# Shaping a nanobody against a peptidylprolyl isomerase

The target was a peptidylprolyl isomerase from Heterostelium pallidum, possibly a single domain of the full protein. Its site centred on a pocket lined with aromatic side chains, bordered by charged residues and a largely nonpolar loop. The binder was a 116-residue nanobody with three variable loops, CDR1 to CDR3.

Target sequence: MGVDKVVIKAGNGIKPPKGVTVTVHYIGKLKDGTIFDNSIKKGVPYTFKLGFGKVIKGWDQGVAEMSVGEKAELTITPDLGYGARGIPGVIPGNSVLIFEVELITFK

Starting nanobody: QVQLQESGGGLVQAGGSLRLSCAASGNVYSDMIFGWYRQAPGKEREFVAGIWLGRTFYADSVKGRFTISRDNAKNTVYLQMNSLKPEDTAVYYCAAARILEAHEYWGQGTQVTVSS

The two are predicted to dock like this:
Amino acid sequence: MGVDKVVIKAGNGIKPPKGVTVTVHYIGKLKDGTIFDNSIKKGVPYTFKLGFGKVIKGWDQGVAEMSVGEKAELTITPDLGYGARGIPGVIPGNSVLIFEVELITFK
Amino acid sequence: QVQLQESGGGLVQAGGSLRLSCAASGNVYSDMIFGWYRQAPGKEREFVAGIWLGRTFYADSVKGRFTISRDNAKNTVYLQMNSLKPEDTAVYYCAAARILEAHEYWGQGTQVTVSS
């Protein structure tokens, strides 16, 4: 459908249920390799409530399939990302997004 | 939660200048994307300028005339508008978002009217 996940580092098998607060690190890239966001470089992990539309759809779908400690590459089609509009100046319209995501914990 | 309040709009003659301010309060992060959008009567809202991590972006219609900047100490984003034209007449909105977050924050808007 719109999110393809490739495991880079296996997690412990415990997946976050819908509604928990997950904590991740990530690197976001365009297909050409351009990095548009990097939580590690910013020094702060990112937290959000899973499955409630707080983040782009591809993240809600993809992170729900990860387990604690897992690092994965998520490839997200535009319809599950920023769509035809993109983010002016940052992400072109109709961009496929590539995220390296590490699921640190949830609670 | 972020709250945005625009100011600095008004009436100005063509060729004139105006500086808009967008004061941000609440949980403002350095990696937030701030943007100015505008909406003229009967038209759709359109992007004007954006700033993110020190990088600036402009719609073709305003390049060379408008400058966006951010003062992190004051949590305020500015739009310096020079060489104004009647076609710049619109309500100008400040918007903020973080990459990944589905929710965007919007101000209430400030009217800019450019008379010929």
């Amino acid at each position: 459908m719109g999110v393809d996940k490739v495991v880079i580092k296996a997690g412990n098998g415990i997946k976050p249920p819908k509604g928990v607060t997950v904590t991740v690190h990530y690197i976001g890239k365009l297909k050409d390799g351009t990095i548009f966001d990097n939580s590690i470089k910013k020094g702060v992990p990112y937290t959000f409530k899973l499955g409630f539309g707080k983040v782009i759809k591809g993240w809600d779908q993809g992170v729900a399939e990860m387990s604690v400690g897992e690092k994965a590459e998520l490839t997200i089609t535009p319809d599950l990302g920023y769509g035809a509009r993109g983010i002016p100046g940052v992400i072109p319209g109709n961009s496929v997004l590539i995220f390296e995501v590490e699921l640190i914990t949830f609670k | 939660q972020v709250q945005l309040q625009e100011s600095g709009g008004g009436l100005v003659q063509a060729g004139g200048s105006l500086r808009l301010s967008c004061a941000a309060s609440g949980n403002v992060y350095s990696d937030m994307i701030f943007g100015w959008y505008r909406q003229a009567p009967g038209k759709e809202r359109e992007f004007v300028a954006g700033i993110w991590l020190g990088r600036t972006f402009y719609a073709d219609s305003v390049k060379g005339r408008f400058t966006i900047s951010r003062d992190n100490a004051k949590n305020t984003v500015y739009l310096q508008m020079n060489s104004l034209k009647p076609e710049d007449t619109a309500v100008y909105y400040c918007a903020a978002a973080r990459i990944l977050e589905a929710h965007e924050y919007w101000g209430q808007g400030t009217q800019v009217t450019v008379s010929s």

Nothing was measured at the bench, so every structure and outcome here is a computational prediction. Residues are numbered sequentially along each chain, without an antibody numbering scheme.

In the starting model, Leu100 of the binder's CDR3 sat in the pocket formed by the target's Tyr26, Tyr46, Trp59 and Phe99. The binder's Ile33, Phe47 and Phe57 lay along the target's loop from Ile87 to Val90, while its Asp31 and Trp52 met the rim around the target's Phe36, Asp37 and Lys42. In each round, a script made one or two substitutions in the parent sequence, meaning the best design up to that point.

## The rim of the site

In round 1, D31Y made the nanobody a far poorer predicted binder than the parent sequence. Asp31, in CDR1, had formed a salt bridge with the target's Lys42, despite lying near the like charge of the target's Asp37. A bulky, neutral tyrosine cannot keep that ion pair, which may explain the loss. The variant could not be placed reliably on the target, however, and it was dropped.

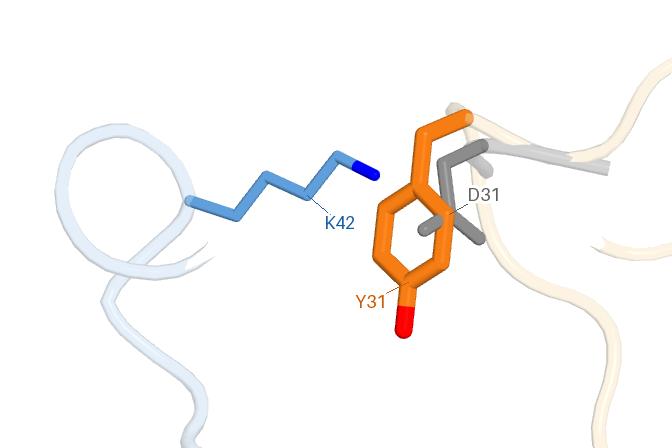
D31Y beside the target's Lys42, with the old side chain in gray, the new one in orange and the target in blue. The close-ups each come from a single predicted structure, whose polar contacts are dashed; the description keeps to bonds found in a majority of the models.

With F57L+E101T in round 2, the binder appeared in the model to bind much less tightly. Phe57, in CDR2, had rested on the target's Gly89 and Val90, and Glu101, in CDR3, had hydrogen-bonded to the target's Tyr46. Both replacements were smaller and may have fallen short of those partners. Again no trustworthy binding arrangement emerged, so the blame could not be divided, and neither was kept.

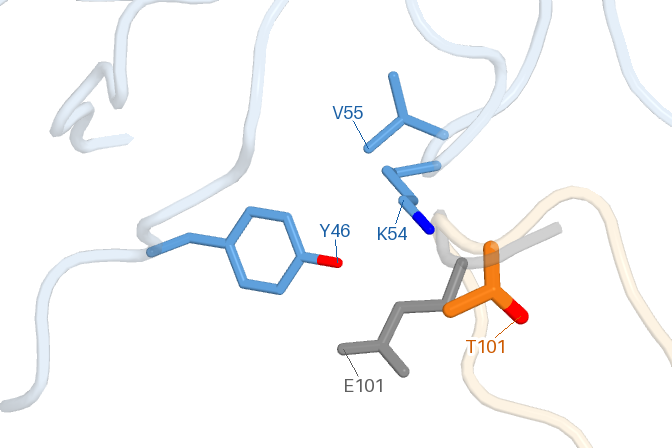
E101T near the target's Tyr46, Lys54 and Val55.

Given S30D+W52R in round 3, the variant was expected to surpass the parent sequence in binding. Position 30, in CDR1, made no lasting contact as serine or aspartate. In CDR2, Trp52 had packed against the target's Phe36 and Val90, whereas Arg52 formed a salt bridge with the target's Asp37 and a hydrogen bond to the backbone of Phe36.

Arginine's long, positive side chain plausibly suited this polar patch, even with the target's Lys42 nearby. The contacts pointed to position 52, but the substitutions were never tested apart. Both entered the parent sequence.

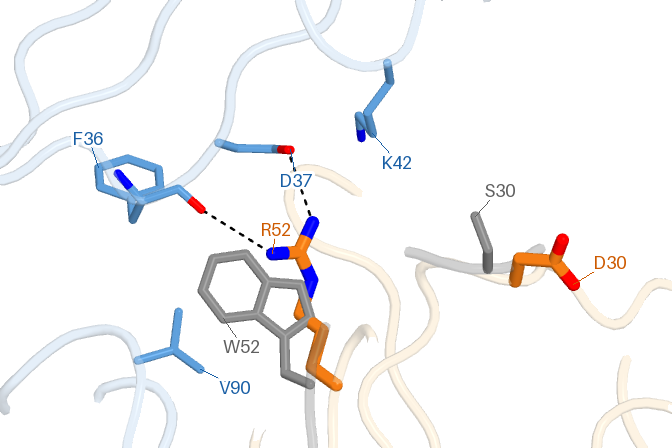
S30D+W52R with the target's Phe36, Asp37, Lys42 and Val90.

## The start of CDR3 and the target's nonpolar loop

Following A97R in round 4, the complex was predicted to be far more stable. The binder's Ala97 had made no steady contact, but Arg97 reached the target's Tyr82 and Ile87. It did so by packing, a reminder that arginine offers a long hydrocarbon stem and a flat tip as well as a charge.

The rest of CDR3 adjusted. The backbone hydrogen bond to the target's Tyr82 passed from the binder's Leu100 to its Ile99, which also gained contact with the target's Ile91. The binder's Glu101 lost its hydrogen bond to Tyr46, and its Glu104 lost a salt bridge with the target's Arg85. The added packing apparently outweighed these losses, and A97R was carried forward.

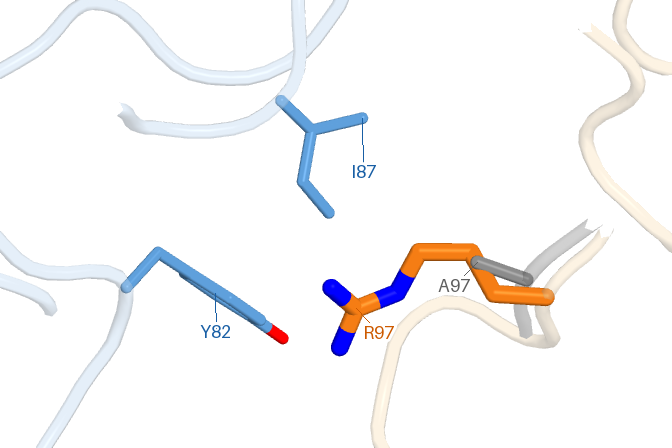
A97R next to the target's Tyr82 and Ile87.

Once R97L was made in round 5, the binder was expected to grip the target more loosely. Leu97 only grazed the target's Ile87 and missed Tyr82, and the hydrogen bonds of the binder's residues 99 to 101 reverted to their earlier pattern. A nonpolar side chain alone was evidently insufficient, perhaps because leucine lacks the reach. Arg97 stayed.

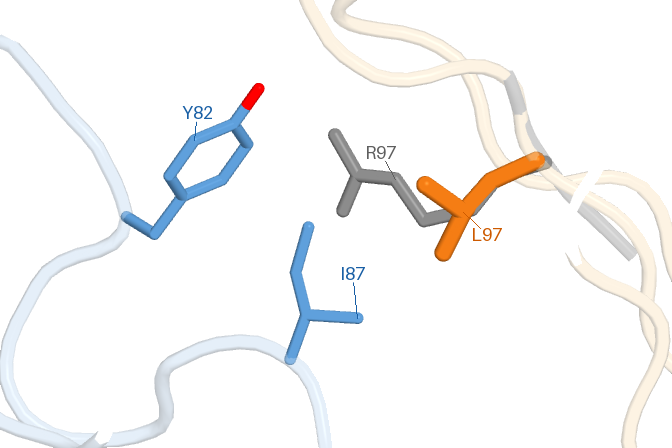
R97L next to the target's Tyr82 and Ile87.

Relative to the parent sequence, I33V+F57I in round 6 gave a poorer predicted binder. Val33, in CDR1, still touched the target's Ile87, while Ile57 lay on Pro88 and Gly89 in place of Gly89 and Val90. The binder's Ile99 exchanged the target's Ile91 for Ile87 and Val90, and the salt bridge from its Glu104 returned. Trimming both side chains may have loosened the fit along this loop, although the contacts showed no clear cause. The pair was discarded.

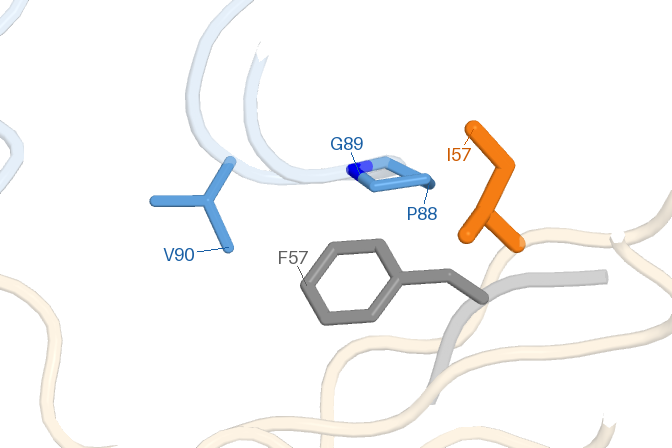
F57I against the target's Pro88, Gly89 and Val90.

## The tip of CDR3 and the aromatic pocket

With L100P in round 7, the modelled binder appeared to bind more tightly. Like leucine, Pro100 packed against the target's Tyr26, Tyr46 and Trp59 and kept a backbone hydrogen bond with Ile56. It no longer reached the target's Phe99, but it took over the backbone hydrogen bond to Tyr82.

Next door, the binder's Ile99 now bonded through its backbone to the target's Tyr26 and packed on Ile87, and its Glu101 regained the hydrogen bond to Tyr46. Proline's ring restricts the backbone and stacks well on aromatic faces, so it may have held the loop in a shape that suited the pocket. L100P joined the parent sequence.

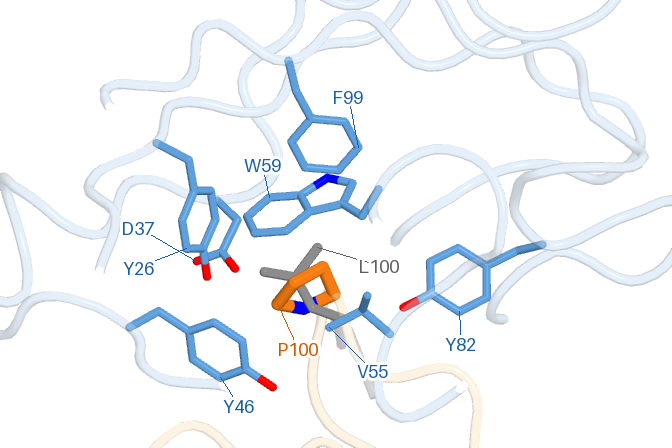
L100P among the target's Tyr26, Tyr46, Trp59, Tyr82 and Phe99.

Given F57K+P100I in round 8, the variant was expected to fall far short of the parent sequence. Lys57 kept only the target's Gly89. Ile100 reached the target's Ile56 and Phe99 but lost the packing on Tyr26 and the hydrogen bond to Tyr82, and the binder's Ile99 let go of Tyr26 and Ile87. A charge against the nonpolar loop, a branched residue in the pocket, or both could have been responsible. Neither was retained.

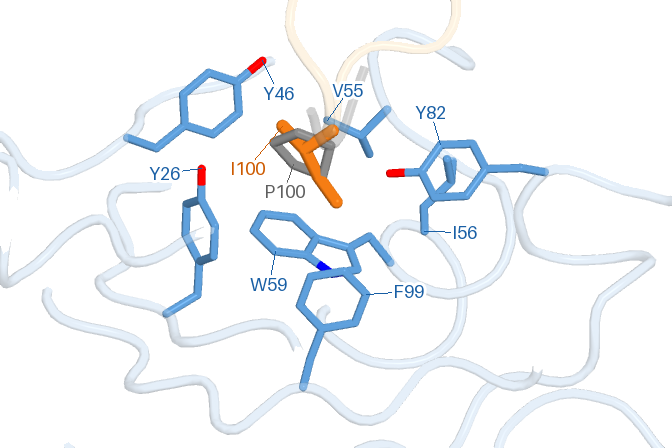
P100I among the target's Tyr26, Tyr46, Ile56, Trp59 and Phe99.

Following P100W in round 9, the computed complex was much less stable. Trp100 touched more of the pocket than proline had, adding the target's Gly28, Phe36 and Phe99, among others, and hydrogen-bonding to Tyr26 and Asp37. Yet the binder's Ile99 lost its bond to Tyr26 and its packing on Ile87, and its Asp31 no longer packed on Lys42. The large ring seemed to fill the pocket at the expense of the surrounding fit, and it was rejected.

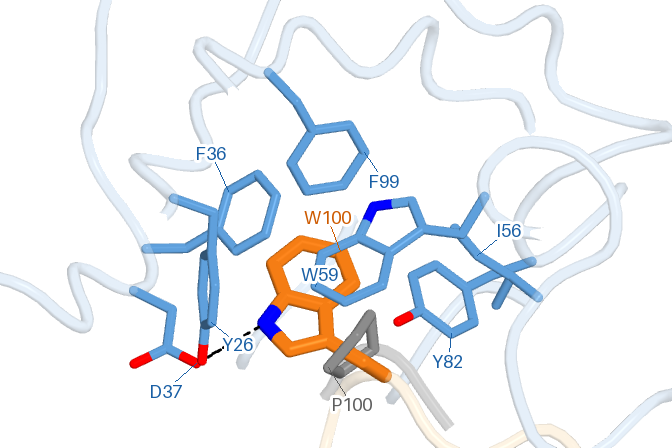
P100W among the target's Tyr26, Phe36, Asp37, Trp59 and Phe99.

Once E101T+A102V was introduced in round 10, the predicted grip on the target was looser. Thr101 kept a backbone hydrogen bond to the target's Tyr82 but lost both of glutamate's interactions with Tyr46. Val102 added packing on the target's Ile56 but gave up alanine's backbone hydrogen bond with Lys54, and the binder's Pro100 slipped off Tyr26. Adjacent branched side chains may have distorted the loop, though their separate effects were unknown. The parent sequence was unchanged.

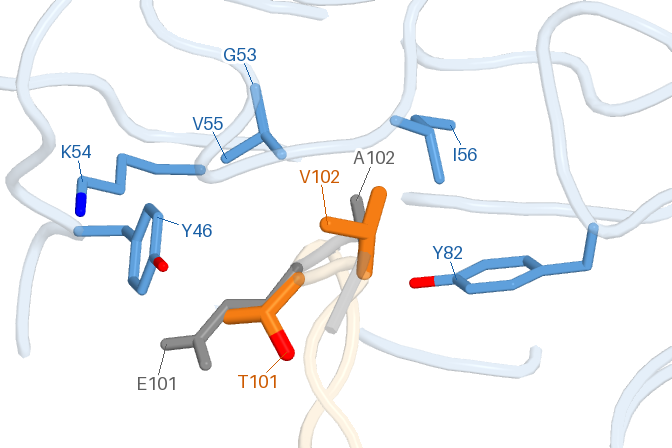
E101T+A102V near the target's Tyr46, Lys54, Val55, Ile56 and Tyr82.

In round 11, R97P+P100L made the nanobody a far poorer predicted binder. Pro97 scarcely met the target's Ile87 and left Tyr82 altogether, while Leu100 again reached the target's Phe99. The binder's Ile99 lost its bond to Tyr26, and its Asp31 and Phe57 lost packing on Lys42 and Val90, respectively. The pair removed two residues that had each helped when introduced alone, so both probably contributed. It was set aside.

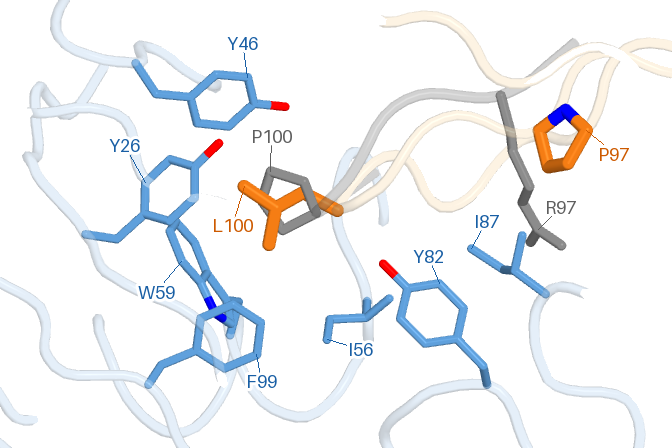
R97P+P100L with the target's Tyr26, Tyr46, Trp59, Tyr82, Ile87 and Phe99.

With P100L+E101S in round 12, binding appeared less tight in the model. Leu100 occupied the pocket, but the binder's Ile99 again lost its links to the target's Tyr26 and Ile87. The short Ser101 only brushed the target's Tyr46, Lys54 and Val55, without glutamate's hydrogen bonds. Leucine had already fared worse than proline, so serine's share of the decline was uncertain. Neither substitution was kept.

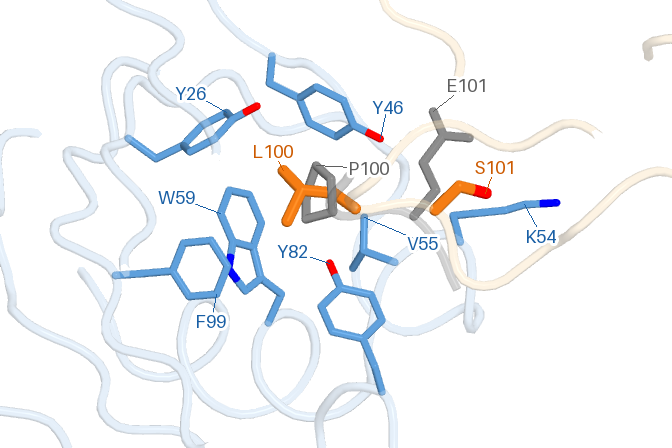
P100L+E101S with the target's Tyr26, Tyr46, Lys54, Val55, Trp59 and Phe99.

Given I99Y in round 13, the variant was expected to trail the parent sequence by a wide margin. The binder's Ile99 had nestled among the target's Phe36, Asp37, Tyr82, Ile87 and Phe99. Tyrosine kept most of these and added Val90 and Ile91, but lost Phe99 and the backbone bond to Tyr26. The binder's Pro100 also lost its hold on Tyr26 and Tyr82, suggesting that the larger ring displaced the loop's tip. Ile99 remained.

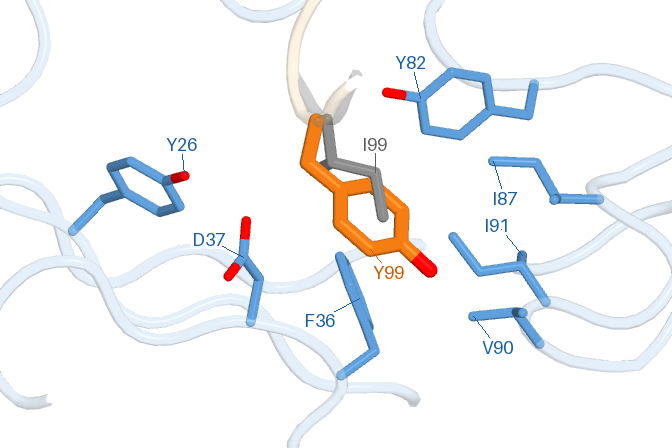
I99Y among the target's Phe36, Asp37, Tyr82, Ile87, Val90 and Ile91.

Following P100D in round 14, the complex was predicted to be far less stable. Asp100 hydrogen-bonded to the target's Tyr26 but lost the packing on Trp59 and the backbone bonds with Ile56 and Tyr82. It also put a negative charge in a largely nonpolar pocket, close to the target's Asp37. The cost of shedding water, together with that repulsion, probably exceeded the value of the new bond. Aspartate was not adopted.

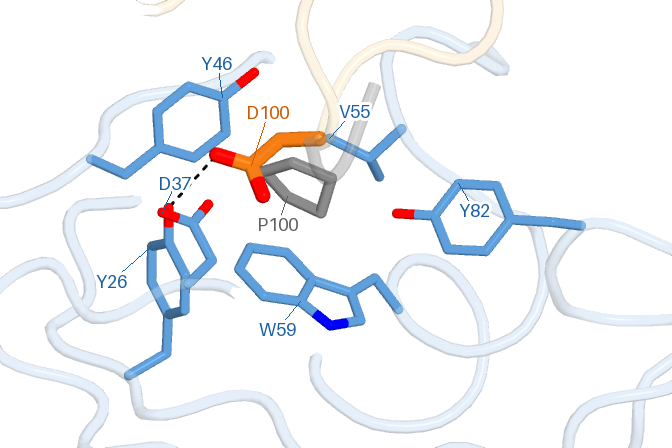
P100D among the target's Tyr26, Asp37, Tyr46, Trp59 and Tyr82.

Once R98Y+I99N was made in round 15, the binder was expected to grip much more loosely. Tyr98 packed on the target's Tyr46, which Arg98 had only skimmed. Asn99 hydrogen-bonded to the target's Asp37 and Tyr82 but gave up isoleucine's packing on Tyr82, Ile87 and Phe99, and the binder's Pro100 and Glu101 lost their backbone bonds to Tyr82. Trading nonpolar packing for polar contacts was a plausible cause, though R98Y could not be excluded. Both were dropped.

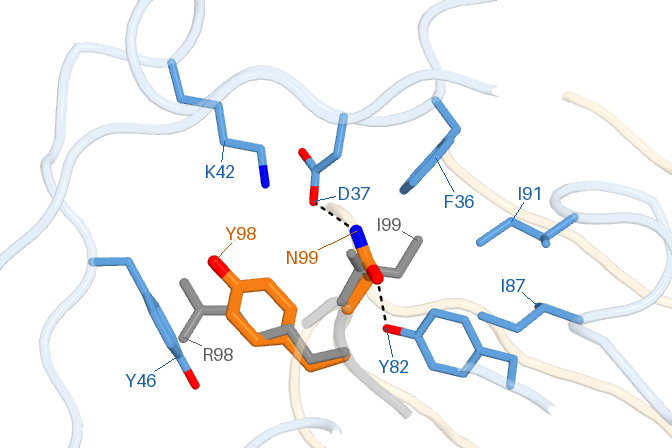
R98Y+I99N with the target's Phe36, Asp37, Tyr46, Tyr82 and Ile87.

Relative to the parent sequence, P100F in round 16 produced a far poorer predicted binder. Phe100 had the same partners as proline, so its own contacts did not explain the result. Around it, however, the binder's Ile99 lost the target's Tyr26 and Ile87, and its Asp31 stopped packing on Lys42.

Every replacement for Pro100 had broken the bond between the binder's Ile99 and the target's Tyr26. This suggested that proline mattered partly for how it positioned its neighbours, and it stayed.

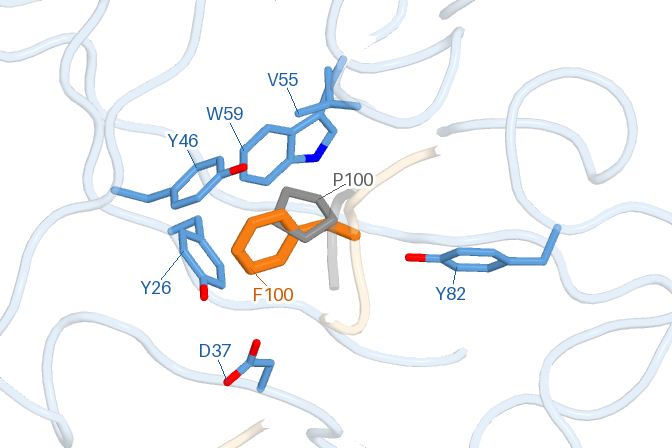
P100F among the target's Tyr26, Tyr46, Trp59 and Tyr82.

## The flanks of the pocket

With R97Y in round 17, the modelled binder appeared to bind less tightly. Tyr97 packed on the target's Ile87 but missed Tyr82, as leucine and proline had. Since size alone did not restore that contact, arginine's combination of length and flexibility may have been needed, although a role for its charge remained possible. Arg97 was retained.

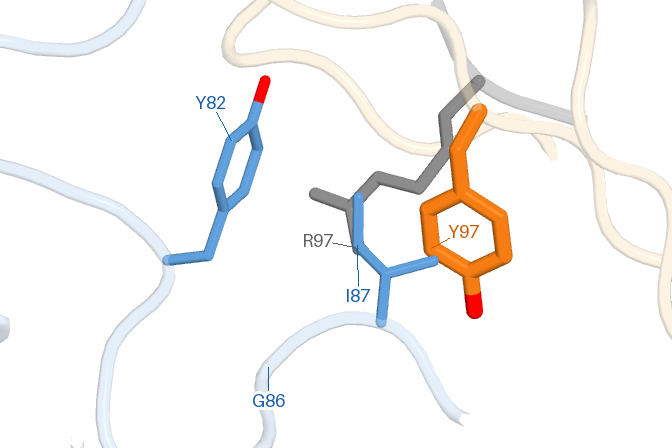
R97Y beside the target's Tyr82, Gly86 and Ile87.

Given F57H in round 18, the variant was expected to roughly equal the parent sequence in binding. His57 lay on the target's Gly89 and lost Val90 at no evident cost. A flat ring over the glycine may have been enough. This fit the declines seen with leucine, isoleucine and lysine, although each of those came with another substitution. With nothing gained, Phe57 stayed.

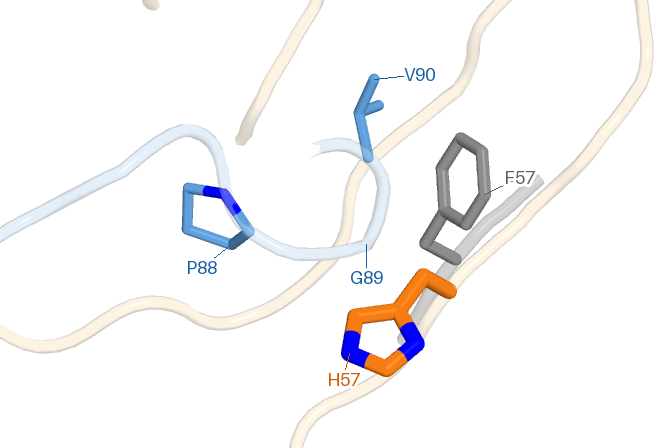
F57H against the target's Pro88, Gly89 and Val90.

Following L53E in round 19, the computed complex was about equally stable. This CDR2 position made no persistent contact as leucine or glutamate, and the only addition was packing between the binder's Arg52 and the target's Val90. A side chain without a partner probably had little influence, and the substitution was not carried forward.

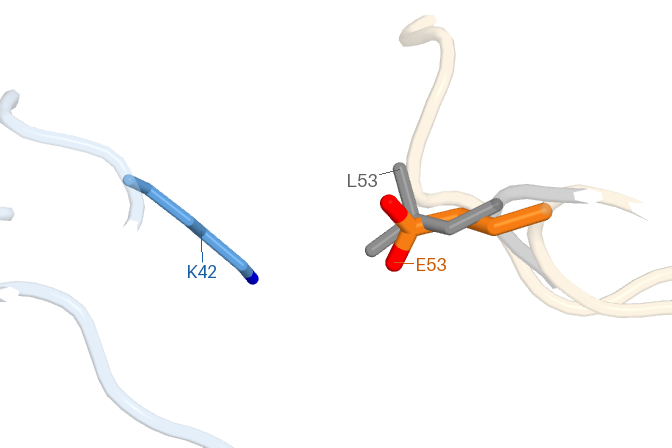
L53E with the target's Lys42.

## The interface as a whole

The best design came from round 7 and carried S30D+W52R+A97R+L100P. It was predicted to bind far better than the starting nanobody, and its interface was modelled with confidence.

Best design: QVQLQESGGGLVQAGGSLRLSCAASGNVYDDMIFGWYRQAPGKEREFVAGIRLGRTFYADSVKGRFTISRDNAKNTVYLQMNSLKPEDTAVYYCAARRIPEAHEYWGQGTQVTVSS

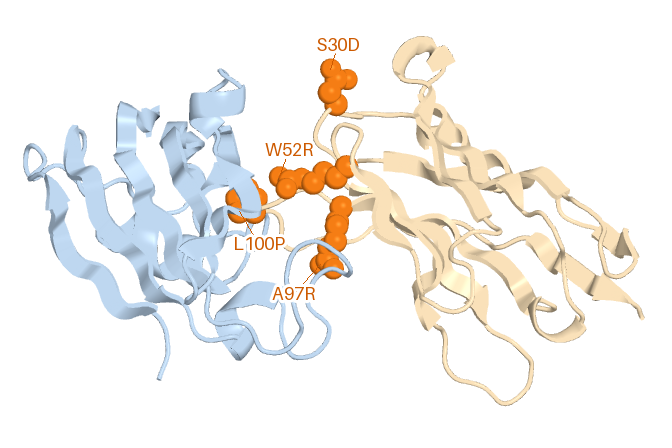
The whole complex, with the target in pale blue, the binder in pale orange and the side chains that differ from the start as orange spheres.

The predictions favored an interface carried by CDR3. They preferred a compact, rigid proline at binder position 100 in the aromatic pocket, a medium-sized nonpolar isoleucine at 99, and a long arginine at 97 reaching the target's Tyr82 and Ile87. On evidence from paired substitutions only, they also favored glutamate at 101 for the target's Tyr46 and a small alanine at 102, whose backbone bonded to Lys54.

At the rim, the models favored complementary charges, with the binder's Asp31 facing the target's Lys42 and, probably, its Arg52 facing Asp37. A flat ring at binder position 57 suited the target's loop, while position 53 tolerated a new charge.

The predictions disfavored large aromatics at binder positions 31, 99 and 100, a negative charge in the pocket, and every replacement tried for Arg97. Extra contacts from one side chain tended not to pay when they cost the CDR3 backbone its hydrogen bonds to the target.